The surface this binder covers combines a helix bearing aromatic and charged side chains, the neighboring strands of a sheet, and a stretch of loop. It belongs to a DUF4288 domain-containing protein from Nocardioides, and our 86-residue minibinder meets it mainly through its second and third helices.

The target sequence: MIRWVYLIKYPEGVSIEDGERWYLGTHTQEAKQMAEHGLVSYKTWRALTAPVGTKSRSAEFLNQWVRVTELVFRDWDAYRASVIDAPIEYSGAPYGEKGFEYTTVFLGDEAPEYDLLREVPELP

The starting binder: SKSLDVEMSFKNGKLIMSESAEEILEKIKEYLEENGLPVKPKTVRKALKKLQSKAFKLAKTDEEKMSSAYQFQEFMNDLNREYSVQ

Modelled complex:
């Protein structure tokens, strides 16, 4: 399984409400077509923000990110078919040329998954 | 040439491209203009997906595919930042 996790934020000057309305109402609904090409799971969460006035570098970094999205593909061939080669037409955001910014991590066959409630990890 | 050609190879599992991100963007703009297409985020993203497809076809191992996915997702995100301030 290839797991693609990304944090998103909306462009400067775009309210969270406007970004969420587009992302959840349009972008993700169009992106669901990847299920025809090998997307296995597609989940998203609203990020919990630190209270105003919290003094933490982690809070400053994390509060800029609004949402976490997870896509799971069977393998890299499914990723290619869904993400690269699929003829999906995206409408774009109503508030500008770009709908969101993101930062990405891939998890999968190169990094073994542990279910720590059921197994003891191998140590380096 | 009017084709979108970027020299690509893998070294120690890492995708190596002969050109910088800025040079690739310039090649994409020239490619689009030569083919009578507008230079816009949507068309630039489609051209990047053509390059990404080439990289994935060249990749032989899962490590090489992962390297390609990371580099091209960073490219997509850099374009998103550029246009998000406009």
């Amino acid at each position: 399984m290839i797991r693609w996790v990304y944090l998103i934020k909306y462009p400067e000057g775009v309210s969270i409400e406007d970004g969420e309305r587009w992302y959840l109402g349009t972008h993700t609904q169009e992106a669901k077509q990847m299920a025809e090409h090998g997307l296995v799971s597609y989940k998203t969460w609203r990020a919990l923000t630190a209270p105003v006035g919290t003094k933490s570098r982690s809070a400053e970094f994390l509060n800029q990110w609004v949402r976490v999205t997870e896509l799971v593909f069977r393998d890299w061939d499914a990723y290619r078919a869904s993400v690269i080669d699929a003829p999906i037409e995206y409408s774009g955001a109503p508030y500008g040329e770009k709908g969101f910014e993101y930062t990405t991590v891939f998890l999968g066959d190169e990094a073994p998954e542990y279910d720590l409630l059921r197994e003891v990890p191998e140590l380096p | 040439s009017k084709s979108l050609d970027v020299e690509m190879s893998f070294k120690n599992g890492k995708l190596i491209m002969s050109e910088s991100a800025e040079e690739i963007l310039e090649k994409i703009k020239e490619y689009l203009e030569e083919n009578g297409l507008p230079v816009k985020p949507k068309t630039v993203r489609k051209a990047l997906k053509k390059l990404q497809s080439k990289a994935f076809k060249l990749a032989k191992t899962d490590e090489e595919k992962m390297s390609s996915a990371y580099q091209f997702q960073e490219f997509m995100n850099d374009l998103n930042r550029e246009y998000s301030v406009q």

Nothing here is measured: the structures are computed, and every effect on binding is a judgment drawn from how a structure prediction model rates the interface. Each step makes one replacement in the best design so far.

## Step 1: N77->S

We begin in the binder's third helix, where N77 rests against the target's Y102 and hydrogen-bonds to its backbone. With N77->S, predicted affinity rises, and we carry serine forward. It keeps both contacts, so the contacts alone don't explain the gain; perhaps a shorter side chain makes the same bond more comfortably.

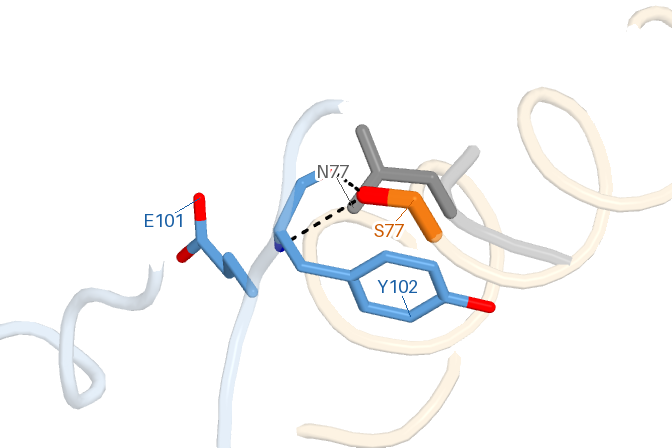
N77->S beside target E101 and Y102, with the old side chain gray, the new one orange and target residues blue. Dashes in these pictures mark polar contacts in a single prediction; the description keeps to bonds found in a majority of the models.

## Step 2: Q73->L

One turn back, Q73 lies against the target's W4 and F106 and hydrogen-bonds to Y79 and Y102. Q73->L is predicted to destabilize the complex severely, and no reliable pose emerges. Leucine is similar in size, but it has no polar tip to offer those tyrosines, which probably matters.

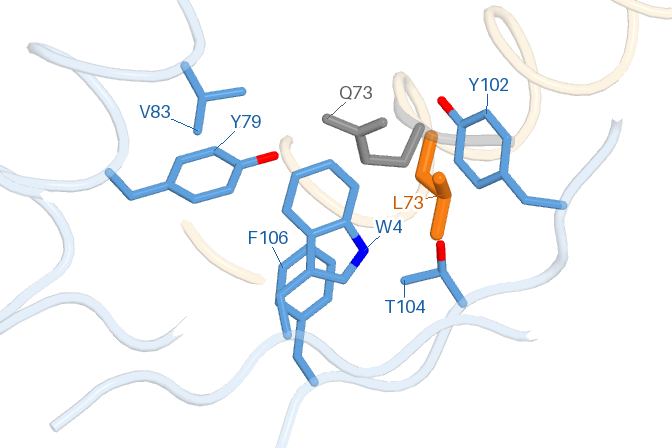
Q73->L overlaid on the earlier pose, among target W4, Y79, V83, Y102, T104 and F106.

## Step 3: S84->D

S84, in the binder's tail, has no consistent contact with the target in the best design so far. S84->D proves far inferior by the score, leaving the binder's placement uncertain. No lost contact accounts for this, though a negative charge might be unwelcome near the target's acidic loop.

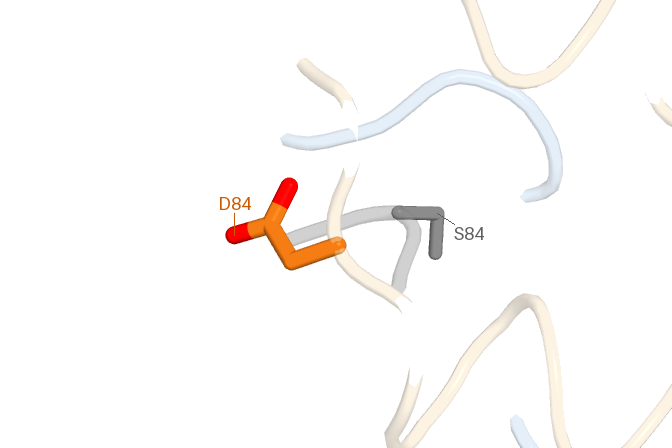
S84->D overlaid on the earlier pose, with no target residue close enough to draw.

## Step 4: A69->E

A69, on the third helix, nestles among the target's W76, Y79 and F106. The A69->E variant is predicted to bind much worse and cannot be placed with confidence. Glutamate would push a larger, charged group into an aromatic cluster, probably with little room and little access to water.

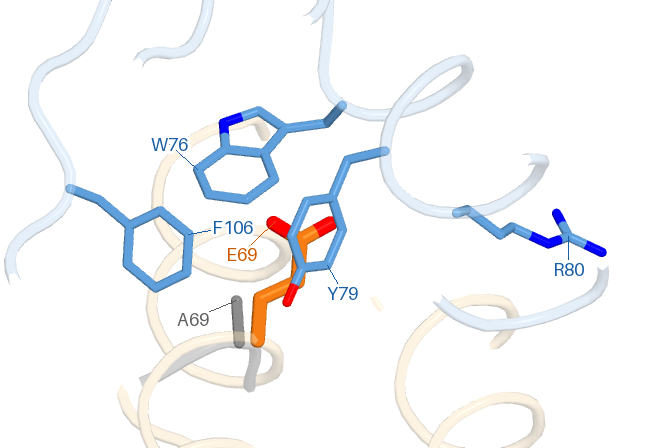
A69->E overlaid on the earlier pose, with target W76, Y79, R80 and F106.

## Step 5: M66->Y

Nearby, the binder's M66 leans on the target's W76. M66->Y leaves predicted affinity about level, so methionine stays. Tyrosine reaches both W76 and F106, and binder R81 gains a salt bridge to E101, but binder D62 loses W76 and K65 loses its bridge to D77. Gains and losses may simply cancel.

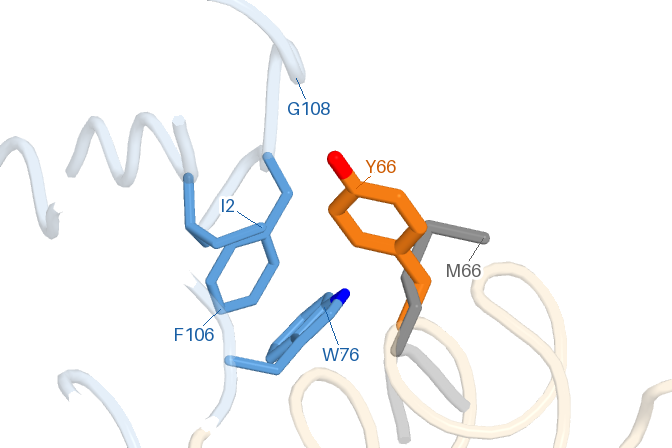
M66->Y near target I2, W76, F106 and G108.

## Step 6: F56->V

Now to the second helix, where F56 spreads across the target's W76, Y79, R80 and I84. F56->V is predicted to diminish binding sharply, and the model settles on no dependable arrangement. Valine is hydrophobic too, but presumably too short to cover the patch that the ring spans.

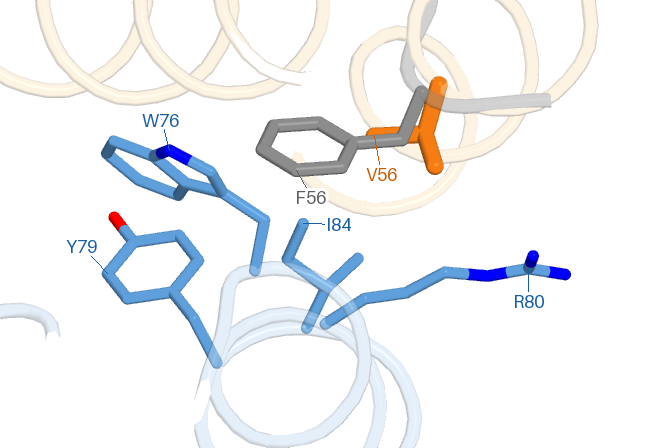
F56->V overlaid on the earlier pose, facing target W76, Y79, R80 and I84.

## Step 7: K65->Y

K65, on the third helix, lays its chain along the target's W76 and forms a salt bridge with D77. With K65->Y, predicted affinity falls steeply and the pose becomes unreliable. The bridge also vanishes in step 5 without a net penalty, so the rigid ring's bulk may matter as much as the missing charge.

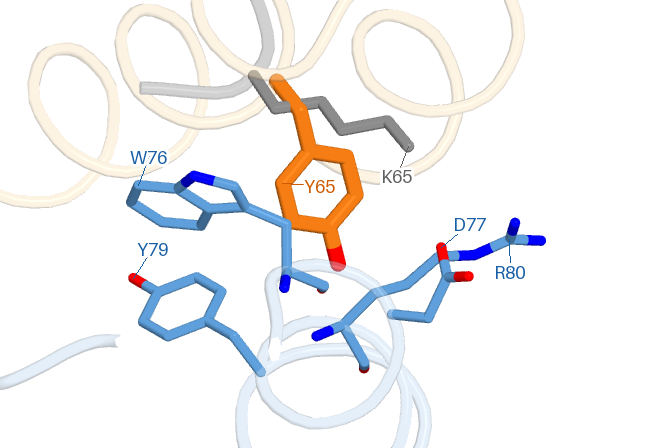
K65->Y overlaid on the earlier pose, with target W76, D77, Y79 and R80.

## Step 8: D62->E

The binder's D62 also touches the target's W76, and D62->E lengthens it by one carbon while keeping its charge. The variant is far inferior by the score, with no trustworthy pose. The contacts don't say why; one possibility is that the longer acid approaches the target's E110 too closely.

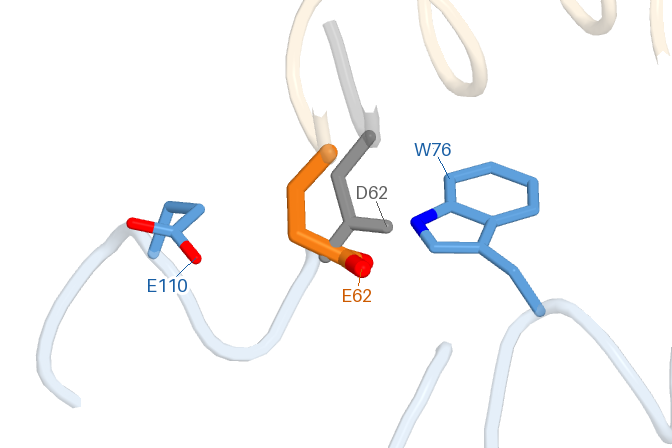
D62->E beside target W76 and E110.

## Step 9: K46->F

On the second helix, K46 makes a salt bridge with the target's E89. K46->F is predicted to destabilize the complex greatly. Phenylalanine finds no lasting partner, and binder N80 loses its hydrogen bond to the backbone of target F100. We seem to have traded a useful charge pair for an idle ring.

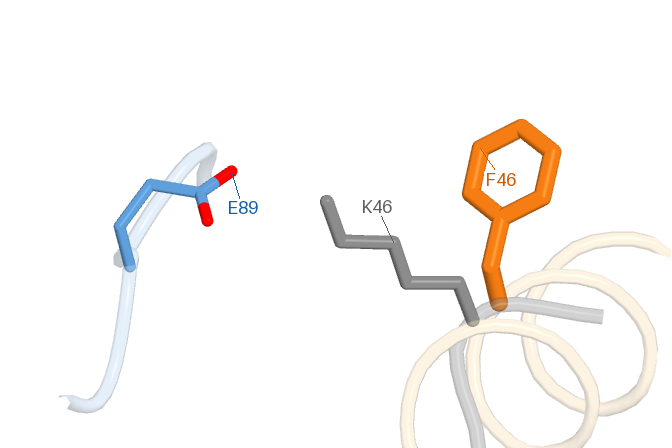
K46->F near target E89.

## Step 10: K57->D

Further along that helix, K57 sits against the target's R80, positive beside positive. K57->D reverses the binder's charge there and is predicted to boost binding, so it joins S77 in the best design so far. Aspartate forms a salt bridge with R80, binder S53 adds a hydrogen bond to the same arginine, and binder R81 pairs with E101. Turning repulsion into attraction is the likely explanation.

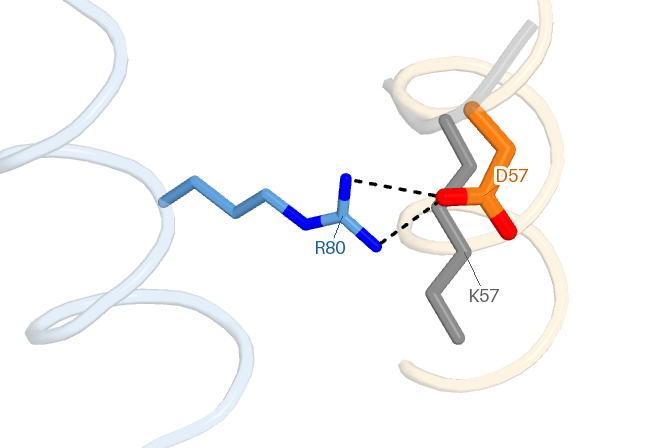
K57->D facing target R80.

## Step 11: Q73->L

We revisit Q73->L, now with D57 present. Here glutamine touches the target's W4 and hydrogen-bonds to Y79 and Y102. The variant is again predicted to bind far worse, but this time we have a pose to inspect. Leucine contacts W4, Y102 and F106 and keeps a backbone bond to Y102, yet the side-chain hydrogen bonds disappear, as do links from binder K42 and R45 to the target loop at E97 and K98. Apparently, nonpolar packing cannot substitute for the amide.

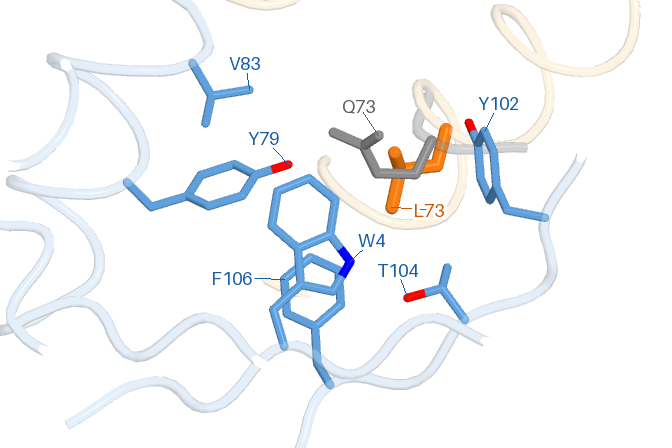
Q73->L among target W4, Y79, V83, Y102, T104 and F106.

## Step 12: S77->D

The binder's S77 touches the target's Y102 and bonds to its backbone. With S77->D, predicted affinity falls a long way. Aspartate only grazes Y102 and T103, and although binder Q73 picks up T104, the same K42 and R45 links are lost. Asparagine and serine can both donate a hydrogen bond and aspartate cannot, which suggests this position needs a donor.

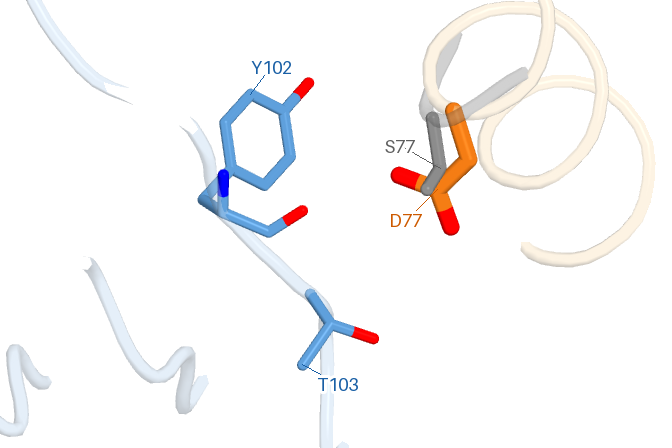
S77->D near target Y102 and T103, with the old binder overlaid on the new pose.

## Step 13: Q86->L

The binder's last residue, Q86, has no stable hold on the target. Q86->L is superior by the score, and we keep it. Leucine settles against the target's Y90, F100 and Y102, while its backbone hydrogen-bonds to that of G92. Binder N80 and S84 gain bonds to the target backbone at G99, A93 and E97, although P41, K42 and R45 let go of E97. A hydrophobic anchor plausibly pins the tail along this loop.

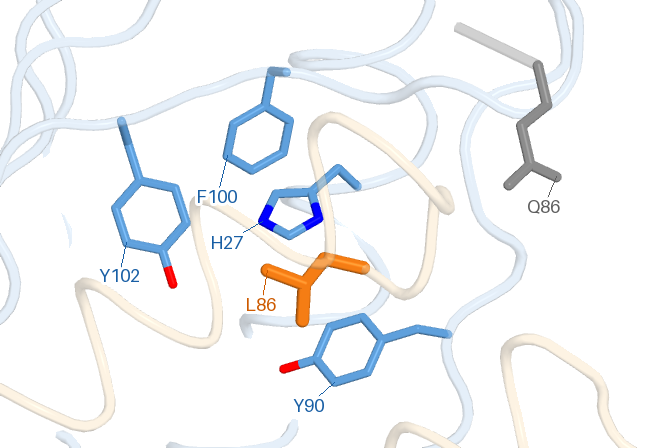
Q86->L with target H27, Y90, F100 and Y102, the old binder overlaid on the new pose.

## Step 14: A69->W

Back at A69, still enclosed by the target's W76, Y79 and F106, we try A69->W. It is predicted to diminish binding drastically, and no convincing pose remains. Both a charged and an aromatic replacement have now fared badly here, so lack of space is the simplest shared explanation.

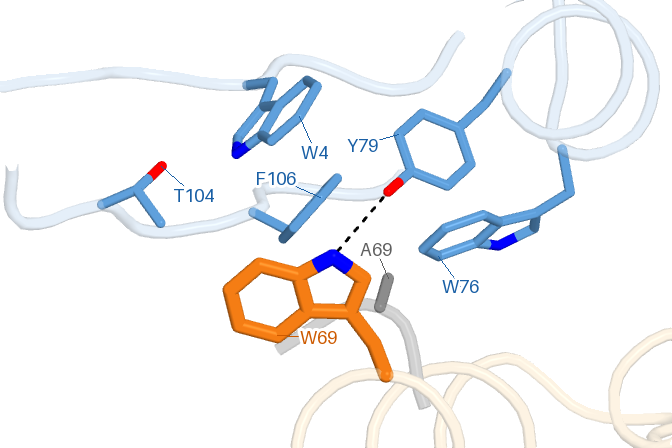
A69->W among target W4, W76, Y79, T104 and F106.

## Step 15: M66->V

Next, M66->V shortens the binder's methionine that rests on the target's W76. The two designs are roughly equal by the score, and we retain methionine. Valine still reaches W76, though binder K65 loses its salt bridge with D77. This position seems content with quite different shapes, provided they offer some nonpolar surface.

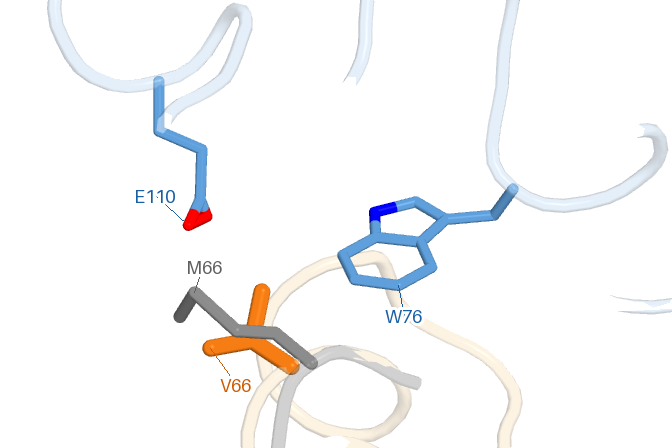
M66->V beside target W76 and E110.

## Step 16: L86->G

L86->G removes the binder side chain that sits against the target's Y90, F100 and Y102. The change is predicted to destabilize the complex strongly. Glycine makes no persistent contact, and the bonds from binder N80 and S84 to G99, A93 and E97 go too; P41 and N80 instead touch E97 and K98. This supports the idea that leucine holds the tail in place.

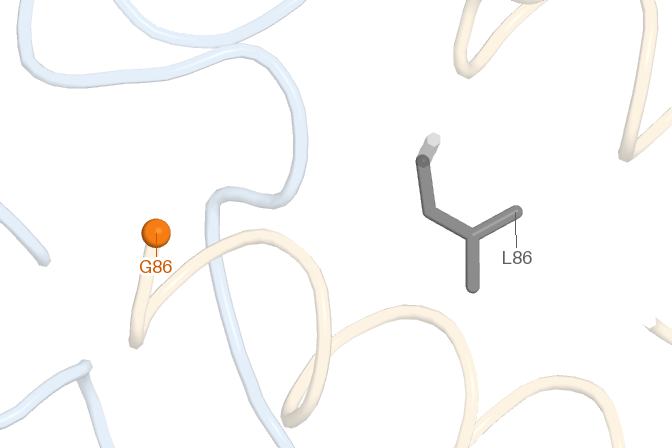
L86->G with the old binder overlaid on the new pose and no target residue near enough to draw.

## Step 17: F56->E

The binder's F56 still covers the target's W76, Y79, R80 and I84. With F56->E, predicted affinity falls heavily, and the binder has no well-defined placement. Glutamate could in principle pair with R80, but like valine it lacks the broad nonpolar face that this patch appears to need.

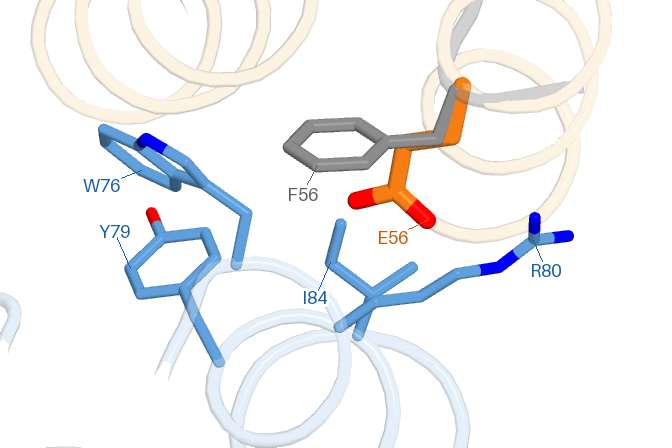
F56->E overlaid on the earlier pose, facing target W76, Y79, R80 and I84.

## What this target wants

The best design overall carries K57->D/N77->S/Q86->L. It is far superior to the start by the score, and its interface is modelled with confidence.

Its sequence: SKSLDVEMSFKNGKLIMSESAEEILEKIKEYLEENGLPVKPKTVRKALKKLQSKAFDLAKTDEEKMSSAYQFQEFMSDLNREYSVL

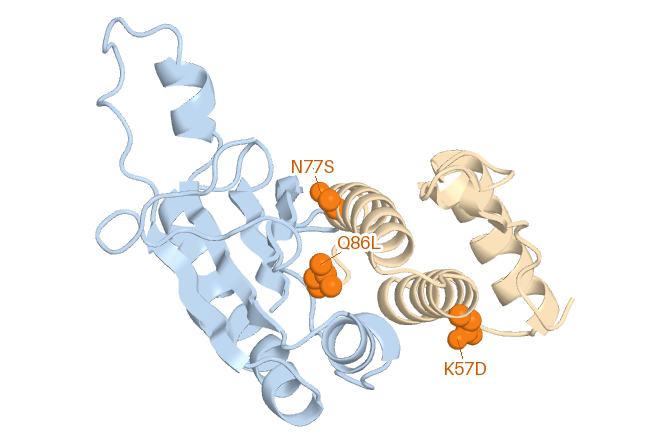
The whole final complex, target pale blue and binder pale orange, with side chains that differ from the start as orange spheres.

The predictions favor a close fit around the target's W76 and Y79: a broad aromatic ring at binder position 56 and a tiny side chain at 69. Beside them, K65 and D62 are best left alone, while position 66 accepts methionine, tyrosine or valine about equally.

Toward the sheet, they favor hydrogen bonding, with glutamine at binder position 73 for the target's Y79 and Y102, and a small neutral donor at 77 for the backbone of Y102. They also favor complementary charges, an acid at 57 facing target R80 and lysine at 46, which pairs with target E89 in the earlier designs, although that bridge is not evident in the final model. At 86, leucine appears to anchor the tail on the target's Y90, F100 and Y102.

The changes to avoid, by these predictions, are losing the ring at 56, enlarging 69, stripping the polar group from 73, putting an acid at 77 or 84, and removing the hydrophobic side chain at 86.